Engineer: A tryptophan sits among the aromatic side chains on the strands of this site. The target is a DUF995 domain-containing protein from Roseobacteraceae, and the binder is an antibody Fv, numbered sequentially along each chain.

Target: MQILNTVKWAAVAALMAGPILAQDQVWPDRDSDTLLSQSDLQDRLTGRTLVFFDGGTSAYKRDGTYQWTYAGGGDWHGMWRTMEGSVVCVDFITEVTRCDRIVESSDRLVVLTADGQRFPVKTTE

Starting Fv: VH: EVQLVESGGGLVQPGKSLKLSCEASGFTFILYDMHWVRQAPGRGLESVAYISMFGALKKYADAVKGRFTVSRDNAKNLLFLQMNILKSEDTAMYYCARGIFALAYWGQGTMVTVSS VL: DIQMTQSPSSLPASLGDRVTINCQASQDIDIAVNWYQQKPGKAPKLLIYYADILQDGVPSRFSGSGSGRDSSFTISSLESEDIGSYYCQQSKEAPFTFGPGTKLEIK

The predicted pose of the binder on its target:
Amino acid sequence: MQILNTVKWAAVAALMAGPILAQDQVWPDRDSDTLLSQSDLQDRLTGRTLVFFDGGTSAYKRDGTYQWTYAGGGDWHGMWRTMEGSVVCVDFITEVTRCDRIVESSDRLVVLTADGQRFPVKTTE
Amino acid sequence: EVQLVESGGGLVQPGKSLKLSCEASGFTFILYDMHWVRQAPGRGLESVAYISMFGALKKYADAVKGRFTVSRDNAKNLLFLQMNILKSEDTAMYYCARGIFALAYWGQGTMVTVSS
Amino acid sequence: DIQMTQSPSSLPASLGDRVTINCQASQDIDIAVNWYQQKPGKAPKLLIYYADILQDGVPSRFSGSGSGRDSSFTISSLESEDIGSYYCQQSKEAPFTFGPGTKLEIK
């Protein structure tokens, strides 16, 4: 359920950051990684919470909202969307956008960050 | 290119205050957790302070709680460490570092010497 | 704060040796352990994160393992440029505390 048009709210960011950043981004892929199609990624994330080994969580809600929660408390909210190339982007309410690539590797989801790091998901709930 | 540049170190007397700065460039600063790490001469690494992205969550080492305050100015890409009631054991090289789970990027440090 | 211990504190070794450094946390940190190398006069360099993930650009002779409270770091075949100090660090909860360090020396 998306009441506000995320494209309008993030229009300036989308003109500069959106598909060009995702296409130009060098991700820390490995040969053993399996990229997900946009539709498969959507299906894998919708209604799910990714729990990381440090206890932080990413919740991808059915209404299109996103919530990041630190293990020590504190949470951040936004709107999530999938893109080609196994990429998910979050438009945070603070007007910044974060994109990550999510791949499958050795029967586990792994989040690949734009700054070159790999974060395996502990559990998906 | 990610760059972190610390400044504001120097010689200071015990009981006085000093404010360190770290200027960040080459990345979207607000999306990253930031850290202060120090190293006394000839000693090991010691975490000092942590600030989450956006700045809402802050954590401190026990040795500096109540004396040091970490803050960030996300519009200016600046990280700060306000150090009050300085003690001789605060003498160290102070590094600014970036990382959510691991500190992959470090500045070159700024030296703080607390001496009478 | 989570306390980290590290052994040995000093490690003399010969070129070509397999060397191992151990780290223990005061509580369960799962795989949230990182390893750094520091050369004299330089900022630390991240080598391994999340117990066994090799940082980009780090040679494959470096590796790590561990879970729970115990972790280890291994250099499979020691080279002369590996001289320096090595630190483990927990990243389960901030502040991300370091072990006391291991000084690796070529004998």

Analyst: Every structure and outcome here is computed from a model of the interface, not measured.

Engineer: Light Asp30 lies against target Phe53 and forms a salt bridge with target Lys122. What does light D30F do?

Analyst: Predicted binding is much weaker, and no reliable pose emerges. Phenylalanine cannot pair with lysine, so the lost charge may matter.

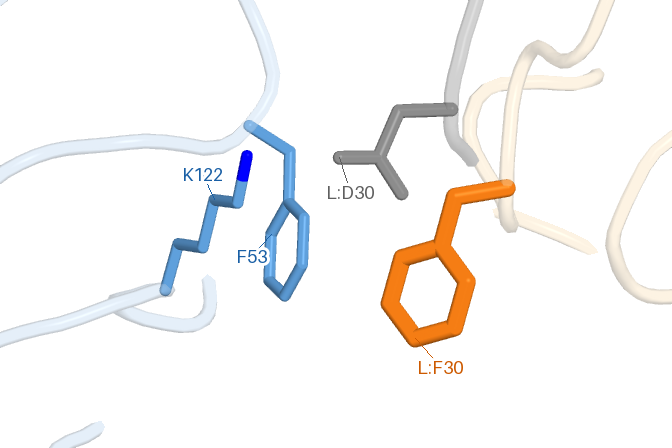
Light D30F near target Phe53 and Lys122, with the old side chain gray, the new one orange and the target blue. Only one of the repeated predictions is pictured each time, with dashes for its possible hydrogen bonds; the text follows the consensus of the predictions, so the two can differ.

Engineer: And heavy S52R + light Y49F? The serine contacts target Tyr70; the framework tyrosine contacts target Gln117 and Phe119 and hydrogen-bonds to the Arg118 backbone.

Analyst: Predicted affinity decreases. The Fv docks differently, with the arginine at target Met79, Glu95 and the Phe92 backbone, and the phenylalanine at target Thr46. Added bulk or the missing hydroxyl could be responsible.

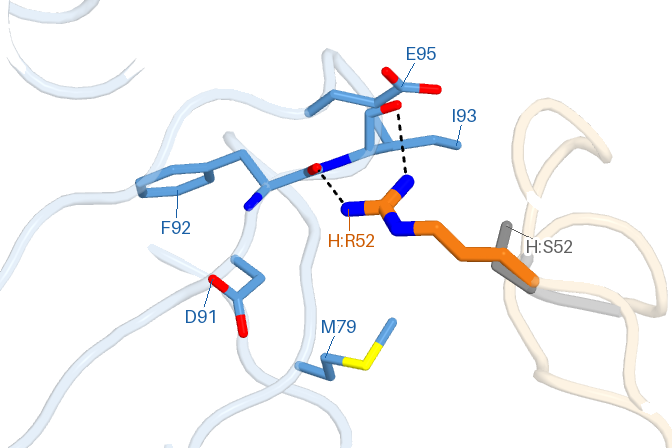
Heavy S52R near target Met79, Phe92 and Glu95, with the old binder laid onto the new pose.

Engineer: Heavy Phe54 touches target Trp76, Phe92 and Thr94, and light Tyr50 touches target Phe53, Phe119 and Pro120. What about heavy F54L + light Y50D?

Analyst: The pair is predicted to impair binding severely, leaving no dependable pose. Aspartate plausibly suits that nonpolar patch poorly, but this design cannot separate the swaps.

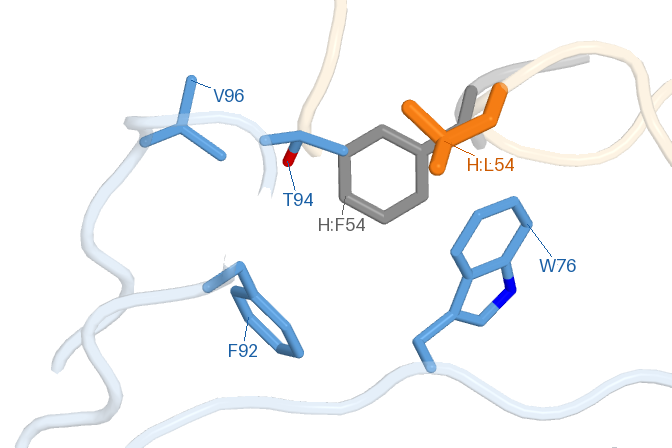
Heavy F54L near target Trp76, Phe92 and Thr94, with the variant laid onto the earlier pose.

Engineer: Light I53F, where isoleucine rests against target Arg118 and Pro120?

Analyst: Predicted affinity is far lower. The ring may be too bulky, though without a trustworthy pose that is a guess.

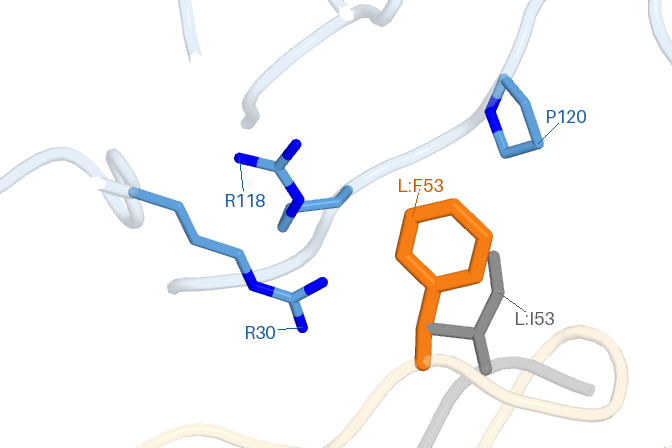
Light I53F near target Arg30, Arg118 and Pro120.

Engineer: How about heavy Y50E + light Y50N? The heavy tyrosine grazes target Tyr70, and the light one covers target Phe53, Phe119 and Pro120.

Analyst: Predicted binding is weaker. Glutamate finds no steady partner, and asparagine only brushes target Arg118, Phe119 and Pro120. Light Lys92 also leaves target Asp54 and nears the like-charged Lys122. Lost aromatic packing probably contributes.

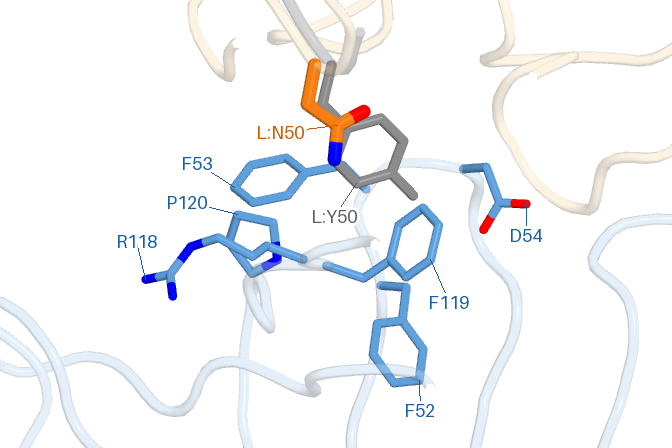
Light Y50N near target Phe53, Arg118, Phe119 and Pro120.

Engineer: Heavy Leu31 meets target Val96 and Arg98, while heavy Tyr105 skims target Asp115. What comes of heavy L31M + Y105F?

Analyst: Predicted affinity is lower. Methionine adds target Phe92, and phenylalanine still skims Asp115. Light Lys92 again trades target Asp54 for proximity to Lys122, so repulsion may outweigh the extra packing.

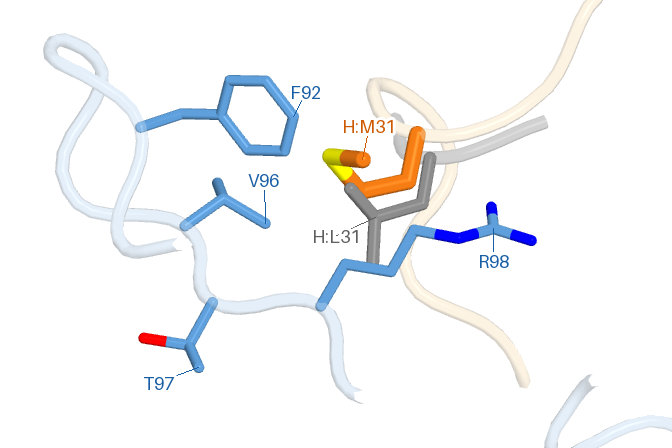
Heavy L31M near target Phe92, Val96 and Arg98.

Engineer: Heavy A56S, at the alanine against target Trp76?

Analyst: Predicted binding is essentially unchanged. Serine keeps the contact, so either small residue seems to fit. The starting Fv remains the working design.

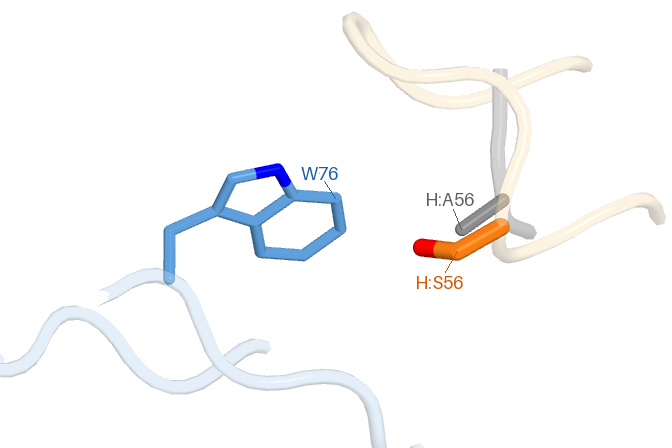
Heavy A56S beside target Trp76.

Engineer: Heavy Ile100 grazes target Arg98, and light Ala32 has no steady contact. What about heavy I100L + light A32L?

Analyst: Predicted affinity increases, making this the working design. In a shifted pose, light Leu32 reaches target Phe53 and Asp54, while heavy Leu100 just brushes target Ala11. Heavy Phe54 loses target Phe92, and light Lys92 loses target Asp54. Filling space beside Phe53 may help, although neither swap is tested alone.

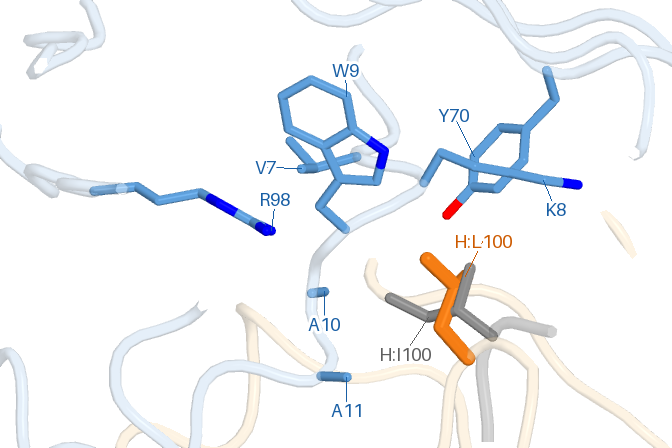
Heavy I100L near target Ala11, Tyr70 and Arg98.

Engineer: Heavy Arg98 forms a salt bridge with target Asp115. What does heavy R98D do?

Analyst: Predicted affinity stays about level, and the swap is set aside. Like charges now sit close, but the pose shifts: heavy Met53 gains target Trp68, and heavy Tyr105 hydrogen-bonds to the target Asp115 backbone. Those gains may compensate.

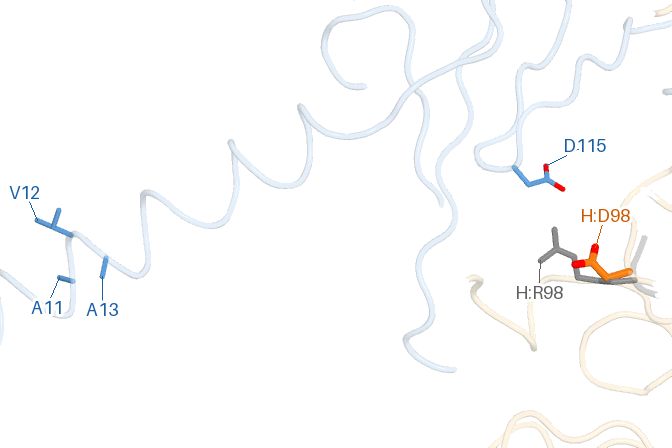
Heavy R98D near target Ala11, Ala13 and Asp115.

Engineer: And light I53E, with that isoleucine now touching target Arg118?

Analyst: Predicted binding hardly changes, so isoleucine stays. The pose adjusts and glutamate pairs with target Arg30, perhaps only making up for lost packing.

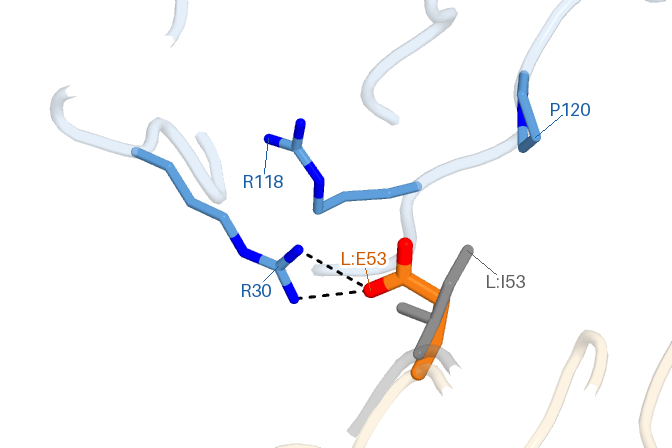
Light I53E near target Arg30, Arg118 and Pro120.

Engineer: Light L32I, at the leucine against target Phe53 and Asp54?

Analyst: Predicted affinity is similar, and leucine remains. Isoleucine holds both contacts despite a shifted pose, suggesting that size matters more than branching.

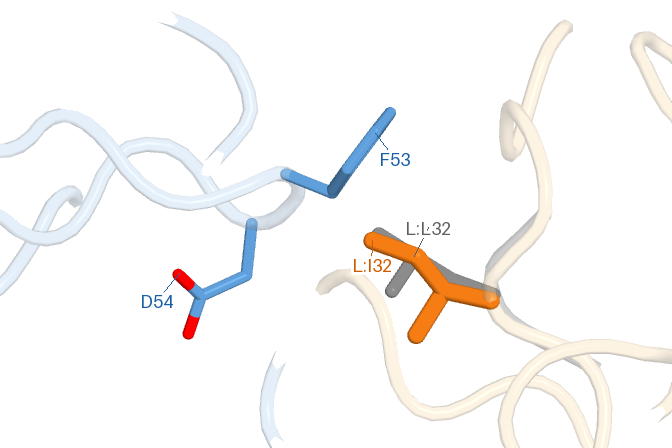
Light L32I beside target Phe53 and Asp54.

Engineer: Heavy Tyr32 hydrogen-bonds to the target Ala14 backbone, and heavy Arg98 pairs with target Asp115. What about heavy Y32E + R98G?

Analyst: Together they are predicted to impair binding. Glutamate approaches the like-charged Asp115, glycine holds nothing, and light Tyr50 loses target Phe53, despite heavy-chain gains elsewhere. Since heavy R98D is tolerated, losing the salt bridge seems an incomplete explanation.

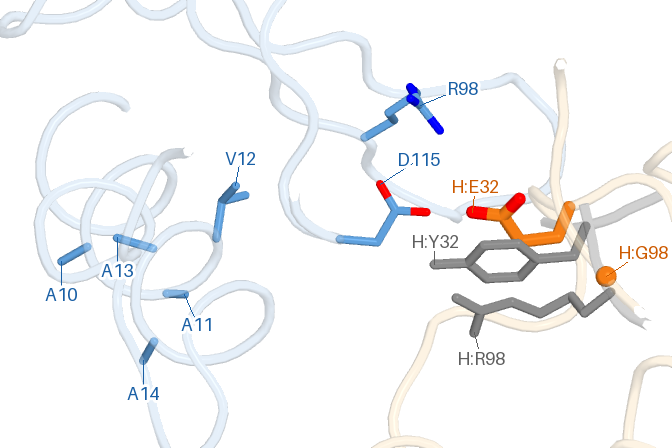
Heavy Y32E + R98G near target Ala14, Arg98 and Asp115.

Engineer: Heavy L100D + light Y49L? The leucine brushes target Ala11; the tyrosine meets target Gln117, Phe119 and the Arg118 backbone.

Analyst: Predicted affinity decreases sharply. The pose moves, and both new residues touch target Phe119, which light Tyr50 loses. The tyrosine's hydrogen bond is gone too. That loss, or a charge against an aromatic ring, could explain it.

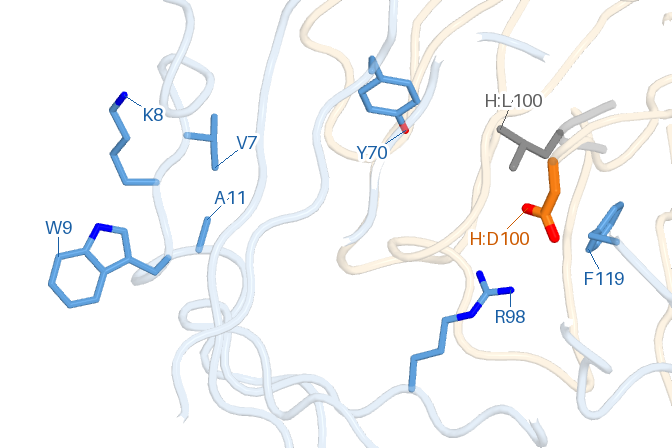
Heavy L100D near target Ala11, Tyr70 and Phe119.

Engineer: Heavy Phe101 lies against target Asp54 and Phe119. What does heavy F101R do?

Analyst: Predicted binding is stronger, and this becomes the working design. With a shift in pose, arginine keeps both contacts, adds target Phe52 and forms a salt bridge with Asp54. It likely suits a spot that mixes rings with an acid.

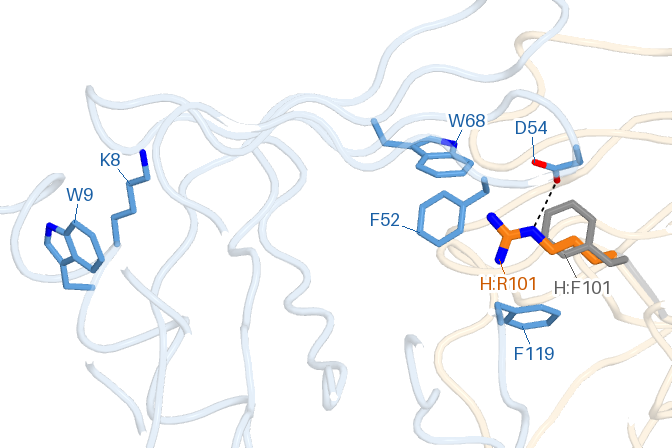
Heavy F101R near target Phe52, Asp54 and Phe119.

Engineer: What about heavy Y32F + R101G? The tyrosine now skims target Asp115, and the arginine holds target Phe52, Asp54 and Phe119.

Analyst: Predicted affinity is about the same, so neither is kept. Phenylalanine still skims Asp115, glycine has no steady contact, and light Tyr50 loses target Phe53. However, heavy Leu100 gains target Phe119 and heavy Leu57 gains target Gly72, so neighbors may cover for the arginine.

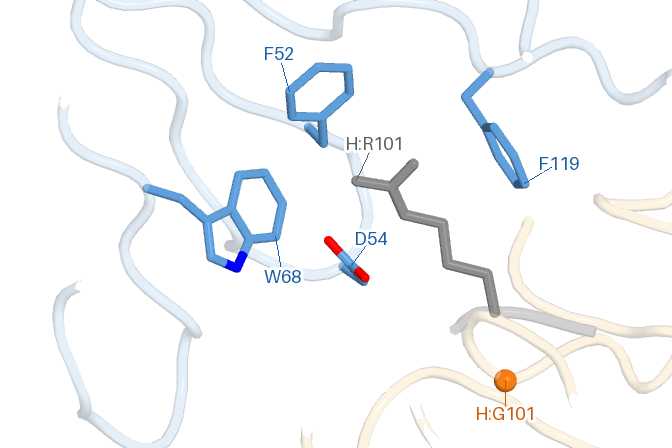
Heavy R101G near target Phe52, Asp54 and Phe119.

Engineer: Heavy F54L alone, with the phenylalanine touching target Trp76 and Thr94?

Analyst: It is predicted to improve binding and joins the working design. Leucine keeps Trp76, while heavy Ile30 gains that same ring and heavy Leu57 gains target Gly72. The smaller side chain may let its neighbors settle closer. This casts suspicion on light Y50D in the earlier pair, though the background differs.

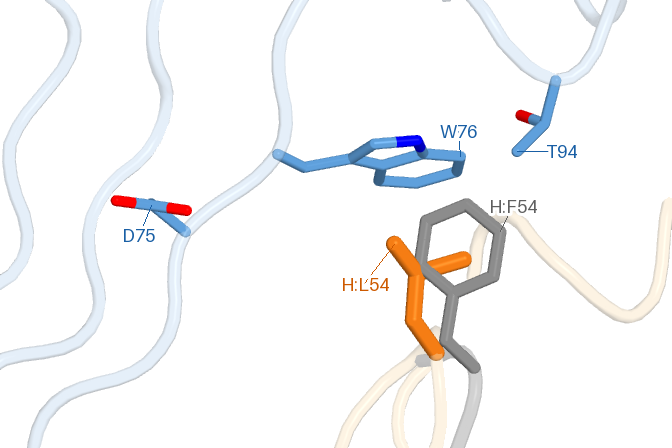
Heavy F54L near target Asp75, Trp76 and Thr94.

Engineer: Heavy Ile30 contacts target Trp76 and Val96, and heavy Leu57 contacts target Tyr70 and Gly72. And heavy I30S + L57E?

Analyst: Predicted affinity is lower. Both polar replacements only graze those partners, probably giving up hydrophobic packing.

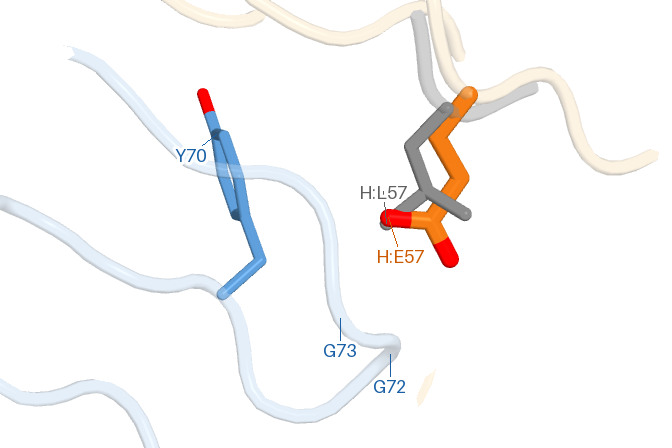
Heavy L57E near target Tyr70, Gly72 and Gly73.

Engineer: Which design comes out best overall?

Analyst: The one carrying heavy F54L + I100L + F101R and light A32L. Its modelled interface is confident, and predicted binding is much stronger than at the start.

Final Fv: VH: EVQLVESGGGLVQPGKSLKLSCEASGFTFILYDMHWVRQAPGRGLESVAYISMLGALKKYADAVKGRFTVSRDNAKNLLFLQMNILKSEDTAMYYCARGLRALAYWGQGTMVTVSS VL: DIQMTQSPSSLPASLGDRVTINCQASQDIDILVNWYQQKPGKAPKLLIYYADILQDGVPSRFSGSGSGRDSSFTISSLESEDIGSYYCQQSKEAPFTFGPGTKLEIK

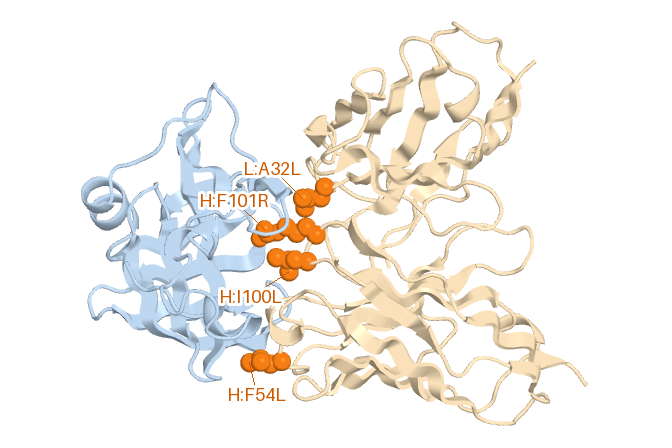
The final complex, with the target pale blue, the binder pale orange and side chains that differ from the start as orange spheres.

Engineer: So what does this target want from a binder?

Analyst: The predictions favor nonpolar cover for its aromatic residues. Heavy Ile30, Leu31 and Leu54 gather around target Trp76, while heavy Leu57, Ser52 and the hydrogen-bonding Asp33 meet target Tyr70. Light Tyr49 and Tyr50 cover target Phe119, and leucine or isoleucine at light 32 fits beside target Phe53.

They also favor light Asp30 opposite target Lys122 and heavy Arg101 opposite target Asp54, though the arginine's loss can be offset. Heavy Arg98's salt bridge appears dispensable.

They disfavor phenylalanine at light 30 or 53. From paired swaps, and so less certainly, they also argue against replacing either light tyrosine, adding bulk at heavy 52, or putting polar residues at heavy 30, 57 and 100.